# Mutating a nanobody against a CBM2 domain protein

The target was a protein from the Micromonosporaceae that contains a CBM2 domain, a type of carbohydrate-binding module. The modelled site lay mostly across its beta strands, with a few loop residues joining in.

Target sequence: MSHRSFAVAAGFAASLLMPVAPAAAAADEVCNIGYVTNGDTRSFTAGIVITNIGPSTLYGWTLKFSLPAGQTFINGWEADFKVDGQDVTGTSLQYNKDVQRGGSVTVGFNAHGNATTPGPAEFRVNNYVCTTG

Starting nanobody (VHH): QWQLVESGGGLVQAGGSLRLSCTASGFTLGGYAVGWYRQTAGNEREWVAWIGRAGDANYADSVKGRFTISRDNAKNTVYLQMNSLKPEDTAVYYCAALERIPPTIEPYFYWGQGTPVTVSS

In silico complex, binder last:
């Protein structure tokens, strides 16, 4: 679930002011990511739904995200996954590469690590930062 | 309405074989990647194998070379052939699919009811 935040500066009571940061994914209108895990403190399966919320069909897609510290990618399906340290790249396959407006693709992966750790801070599809949730 | 039903579990001696089936009703399984998981008492479900829509398969290290996942889309069924079984393979085996249920965009793990497998030494 994405959260929209903004910075507020107030006068005298500002010493208790919590800064309001902008939502990380608020600017992008091309892709949305649903992310869910099933597992425990040692390993888990993650599901990722990529939804095309943009104005035109995606013809091929590349998903990118970084796993939080303590998680390690094992393998995945429905994309061609490549891993560099914590950075994961999933490239579309022949049968799921074209995603119409409003359409979606589901991919998944297995990982070592704690399933309850918050998911990746950011997902990108074709270099656009996706909204989440 | 969506239902996954596992079958083929049972009691087998170590070194033996079993073939598990996961049959879908209410939807066409060929449109989804499907996984097998297993669960022992007091633990969470552990991933065993996944097969993609194109038939690409992945396995947990503990079962590589002994287990084979396959699909027969004409029968709406995914199989797990388990060979060279060990007592450590004793568990309830579940099949699962990931599915998006509108109106949400979050994926959902859709589970069967499970089939117990016991491997005696």
């Amino acid at each position: 679930m994405s959260h929209r935040s903004f910075a507020v500066a107030a006068g005298f009571a500002a010493s208790l002011l919590m800064p309001v940061a902008p939502a990380a994914a608020a600017a992008d209108e091309v892709c949305n990511i649903g992310y869910v895990t099933n597992g425990d403190t040692r390993s888990f399966t993650a599901g990722i739904v990529i939804t095309n919320i943009g104005p035109s069909t995606l013809y091929g897609w590349t998903l990118k995200f970084s796993l939080p510290a303590g998680q390690t990618f094992i393998n995945g399906w429905e994309a061609d996954f490549k891993v560099d340290g914590q950075d994961v790249t999933g490239t579309s396959l022949q049968y799921n590469k074209d995603v119409q407006r409003g359409g979606s693709v589901t991919v998944g992966f297995n990982a070592h690590g704690n399933a309850t750790t918050p998911g990746p801070a950011e997902f990108r599809v074709n270099n656009y930062v996706c909204t989440t949730g | 309405q969506w239902q996954l039903v596992e079958s083929g579990g049972g009691l087998v001696q170590a070194g033996g074989s079993l073939r598990l089936s996961c049959t879908a009703s209410g939807f066409t399984l060929g449109g989804y990647a499907v996984g097998w998981y297993r669960q022992t008492a007091g633990n969470e479900r552990e991933w065993v194998a996944w097969i993609g829509r194109a038939g690409d398969a992945n396995y947990a290290d503990s079962v590589k070379g002994r287990f084979t996942i396959s699909r027969d889309n004409a029968k709406n069924t995914v199989y797990l052939q388990m060979n060279s079984l060990k007592p450590e393979d004793t568990a309830v085996y579940y099949c699962a699919a990931l599915e998006r249920i509108p109106p949400t965009i979050e994926p959902y793990f859709y589970w069967g009811q499970g089939t117990p497998v016991t491997v005696s030494s």

All structures here were computer models, and every effect on binding was predicted from them rather than measured. Each trial mutated the baseline, the best design up to that point, and was compared with it. Residues are numbered sequentially along each chain, not by an antibody scheme.

## Trial 1: R53H, N58K and F109M

In the binder's CDR2, R53 formed a salt bridge and a backbone hydrogen bond with target E78 and touched Y95, while N58 rested on target N75. In CDR3, F109 covered target V36, T37, N38 and T45.

The triple mutant was predicted to bind much more weakly, and it could not be placed reliably on the target. Losing arginine's charge or phenylalanine's ring could have hurt, but the effects were inseparable.

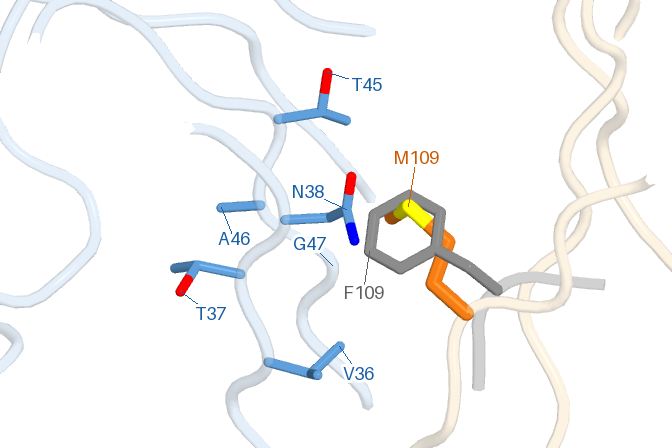
F109M, with the old side chain in gray, the new one in orange and target residues including V36, T37, N38 and T45 in blue. The close-ups each come from a single predicted structure, whose polar contacts are dashed; only those that persist from model to model count as bonds in the text.

## Trial 2: R53H, I105Q and P107S

R53H, facing target E78 and Y95, now came with two CDR3 mutations. Binder I105 touched target G133, and P107 lay over target G34, V36, G47, I48 and V49.

Predicted binding was far weaker, with no dependable model of the complex. Proline's compact ring may suit the shallow surface left by the target's glycines, though P107S was never tried alone.

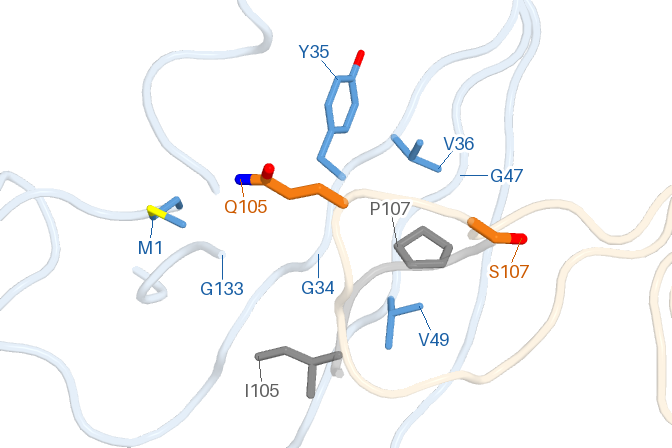
P107S and I105Q laid onto the baseline's pose, near target G34, V36, G47, V49 and G133.

## Trial 3: A54M

Methionine replaced the small CDR2 residue A54, which sat against target Y95. This variant was predicted to bind more weakly.

M54 still met Y95, but binder W47 lost target N75 and binder P107 lost target I48. The long side chain may have nudged the binder without finding a new partner.

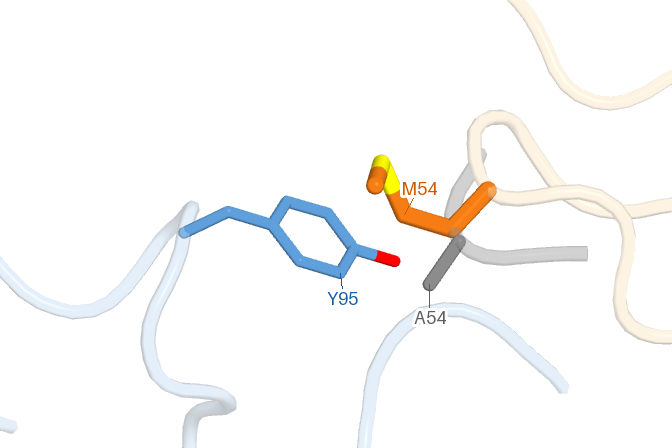
A54M beside target Y95.

## Trial 4: N58Y

Binder N58, whose only partner was target N75, became tyrosine. The mutant was predicted to bind much more tightly and became the baseline.

Y58 spread across target N75, G76 and W77 and hydrogen-bonded to the G76 backbone. Its ring probably supplied surface that asparagine lacked, while carrying a hydroxyl within reach of the main chain. Elsewhere, binder W50 gained target T45, while A33 and W47 lost target E78 and N75, respectively.

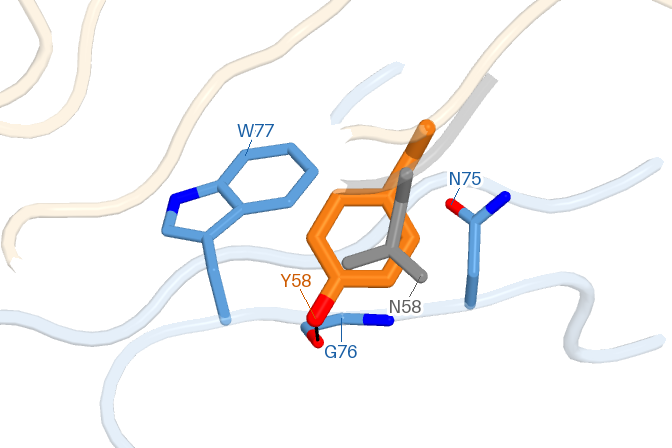
N58Y with target N75, G76 and W77.

## Trial 5: Y58F

Phenylalanine removed just the hydroxyl from binder Y58, the hydrogen-bond partner of target G76. Binding was predicted to weaken.

The ring still covered target N75, G76 and W77, but the bond was gone, suggesting that the hydroxyl mattered. Binder E99 also lost a hydrogen bond to target T106, which binder L98 now touched.

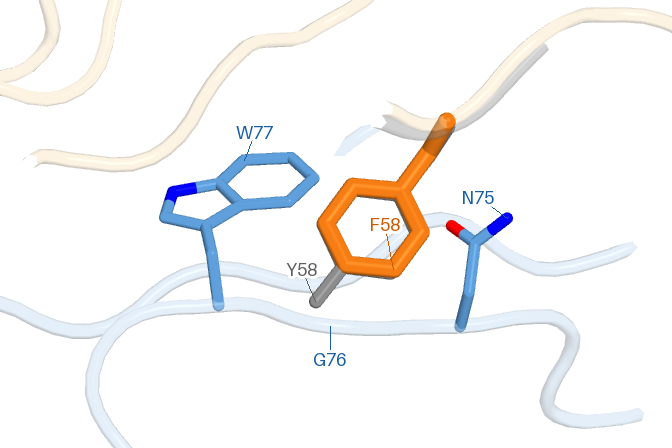
Y58F against target N75, G76 and W77.

## Trial 6: A54W, Y58L and F109L

Binder A54, now only grazing target Y95, grew to tryptophan. Leucines replaced Y58, on target N75 to W77, and F109, on target V36 to N38 and T45.

The combination was predicted to bind far more weakly and yielded no trustworthy pose. Leucine may be a poor substitute for a flat ring, or tryptophan may have crowded Y95.

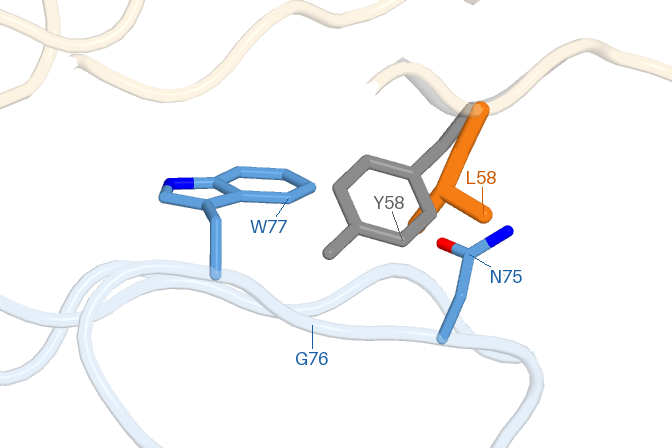
Y58L laid onto the baseline's pose beside target N75, G76 and W77.

## Trial 7: W50Y, Y58L and F109H

Binder W50, in CDR2, leaned on target T45 and W77. It became tyrosine, while Y58 (by target G76) became leucine and F109 (by target V36) became histidine.

Much weaker binding was predicted, and the binder's placement was uncertain. Shrinking three aromatic side chains together probably removed too much packing surface.

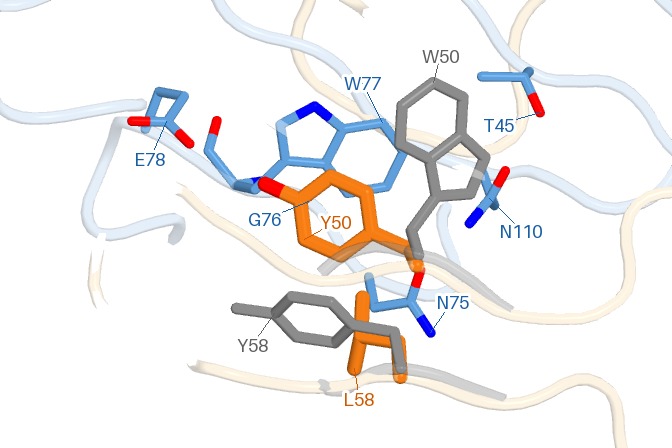
Y58L and W50Y laid onto the baseline's pose, with target T45, N75, G76 and W77.

## Trial 8: I105N

Binder I105, which only brushed target V49 and G133, became asparagine. Predicted binding was essentially unchanged, and the baseline stayed.

N105 touched and hydrogen-bonded to target T51, while binder P107 lost target I48. These changes may have cancelled out, and a new hydrogen bond often gains little when it replaces one to water.

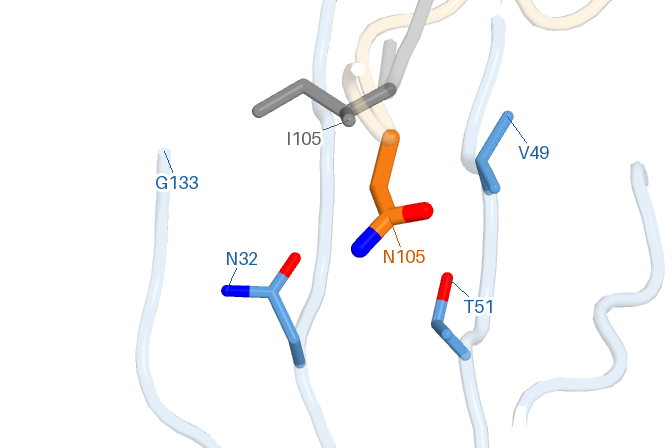
I105N among target N32, V49, T51 and G133.

## Trial 9: E99I

In CDR3, E99 touched target T106 and formed a hydrogen bond with it. With isoleucine there, the nanobody was predicted to bind more weakly.

I99 found no lasting partner. Its hydrocarbon side chain cannot hydrogen-bond, and the contact that binder L98 gained with T106 apparently did not compensate.

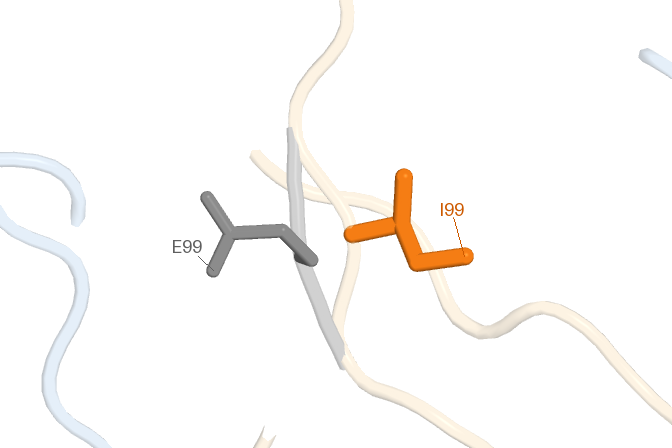
E99I with the old binder laid onto the new pose and no target residue close enough to draw.

## Trial 10: W50S

Serine replaced binder W50, the tryptophan against target T45 and W77. This single mutant was predicted to bind far more weakly.

No reliable complex emerged. Serine is much too small to fill the space of an indole ring, so the mutation likely removed a central support of the interface.

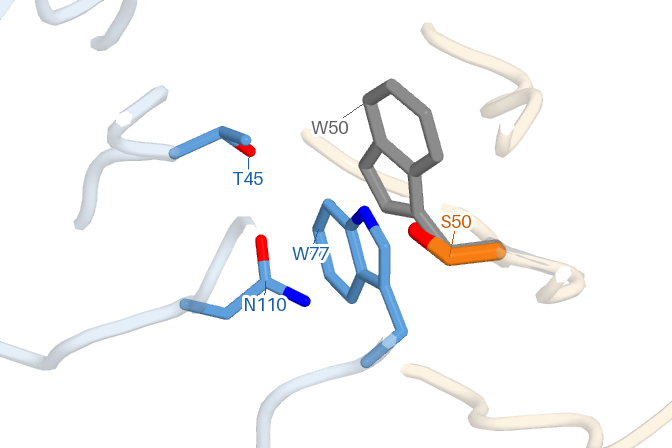
W50S near target T45, W77 and N110.

## Trial 11: D56E, Y58F and R100S

Before these mutations, binder D56 skimmed target W77, Y58 bonded to target G76, and R100 lay against target V49. The variant was predicted to bind more weakly.

E56 made no stable contact, S100 still reached V49, and binder A33 gained target E78. As with Y58F alone, the hydrogen bonds to target G76 and T106 disappeared, so that mutation may be explanation enough.

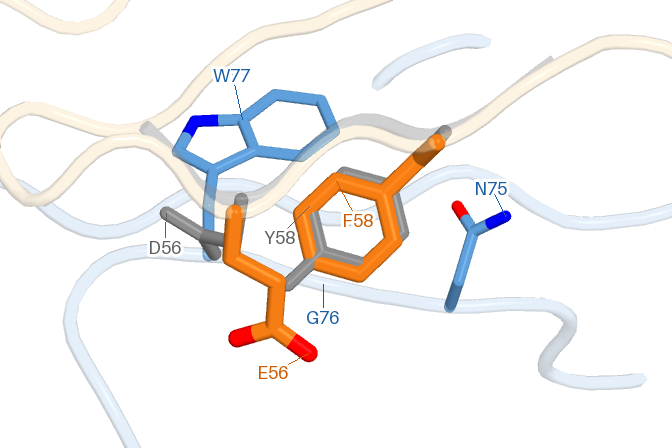
Y58F and D56E with target N75, G76 and W77.

## Trial 12: G31D, E99I and I105N

G31, in CDR1, had no consistent target contact. Its mutation was combined with those of binder E99, bonded to target T106, and I105, loosely against target V49 and G133.

Together they were predicted to tighten binding, and all three entered the baseline.

Neither D31 nor I99 steadily touched the target. N105 met target T51, and binder L98 gained target T106. These contacts did not explain the result. E99I alone had been unfavorable and I105N neutral, but G31D was never isolated and could not be given the credit.

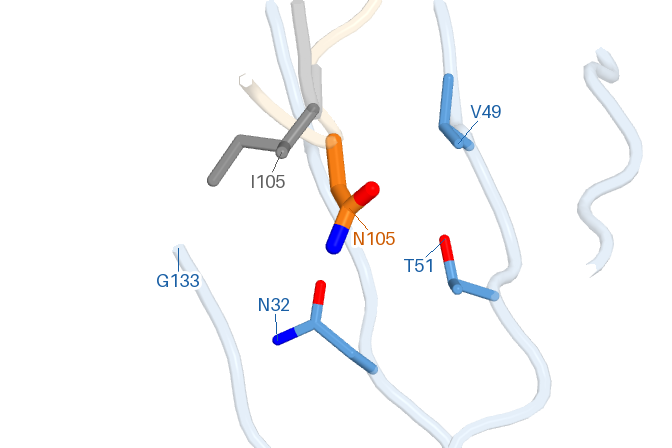
I105N beside target N32, V49, T51 and G133.

## Trial 13: P103G

Glycine replaced P103, a CDR3 residue with no regular partner on the target. The mutant was predicted to bind more tightly, and P103G was carried forward.

G103 made no steady contact either, but binder L98 gained target W77 while A54 eased away from target Y95. A more flexible backbone may have let the loop settle better.

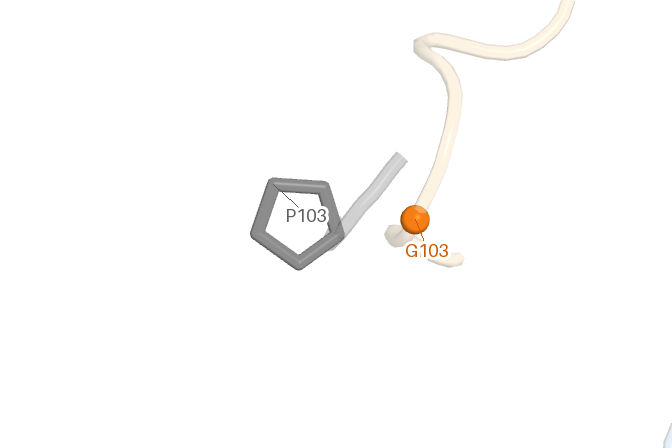
P103G, with no target residue near enough to show.

## Trial 14: A54I

Binder A54, in marginal contact with target Y95, became isoleucine. It was predicted to bind about as tightly as the baseline and was not kept.

I54 made fuller contact with Y95, and binder W47 reached target I74. Extra packing at this spot seemed to be worth little.

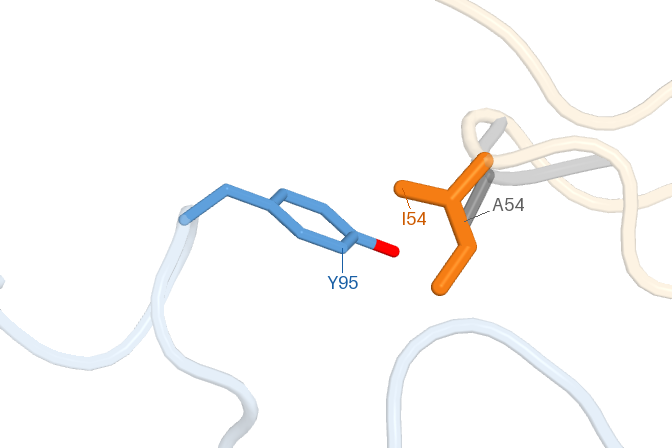
A54I next to target Y95.

## Trial 15: Y58N

Binder Y58, spanning target N75 to W77, returned to asparagine. The prediction was for weaker binding.

N58 touched only N75 and lacked the bond to G76, again suggesting that tyrosine's reach and hydroxyl mattered. Binder D56 also came close to target E78, a potentially repulsive pairing of negative charges.

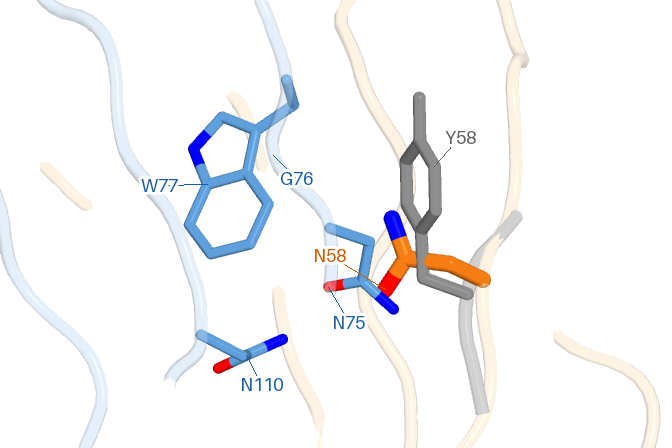
Y58N with target N75, G76, W77 and N110.

## Trial 16: A33V, A54M and L98V

Two binder alanines grew: A33, on target W77, and A54, near target Y95. Binder L98, which spanned target G47, W77 and T106, was shortened to valine.

The variant was predicted to bind much more weakly. V98 kept only T106, binder P107 lost target I48, and binder D56 approached target E78. Gains did not make up for this: V33 added E78, M54 met Y95, and binder R53 regained its salt bridge to E78. The shorter residue 98 or crowding from the larger ones could have been responsible.

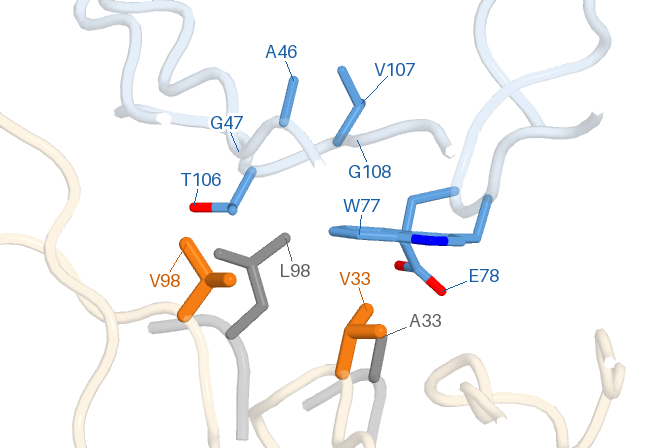
L98V and A33V with target residues including G47, W77, E78 and T106.

## The final design

The best design came from trial 13 and carried G31D, N58Y, E99I, P103G and I105N. It was predicted to bind much more tightly than the start, with a confidently modelled interface.

Final sequence: QWQLVESGGGLVQAGGSLRLSCTASGFTLGDYAVGWYRQTAGNEREWVAWIGRAGDAYYADSVKGRFTISRDNAKNTVYLQMNSLKPEDTAVYYCAALIRIPGTNEPYFYWGQGTPVTVSS

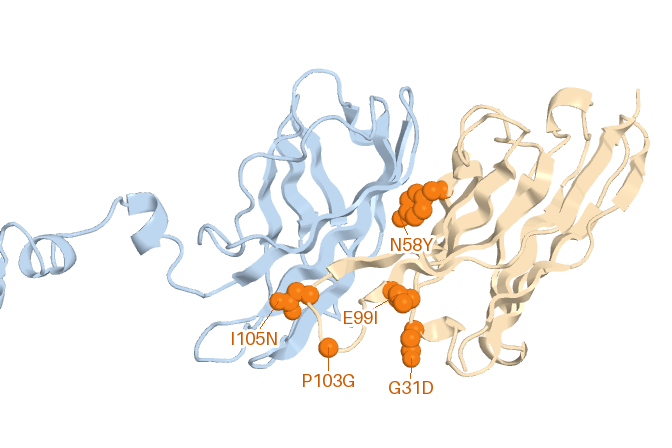
The final complex, with the target in pale blue, the binder in pale orange and side chains that differ from the start as orange spheres.

## What this target wants from a binder

The predictions favored large aromatic binder residues around target N75 to W77. The clearest cases were tryptophan at 50 and tyrosine at 58, where the ring came with a hydrogen bond to the target backbone.

In CDR3, the favored design laid L98, P107 and F109 across the target's strands, while R53 in CDR2 met target E78 and Y95. These four were changed only in combinations, all unfavorable, so their individual importance remained uncertain. Glycine was preferred to proline at 103, and asparagine at 105 was tolerated, bonding to target N32 and T51 in the final model.

The predictions argued against shrinking W50, removing the Y58 hydroxyl or making E99I on its own, and they offered no reward for added bulk at binder position 54.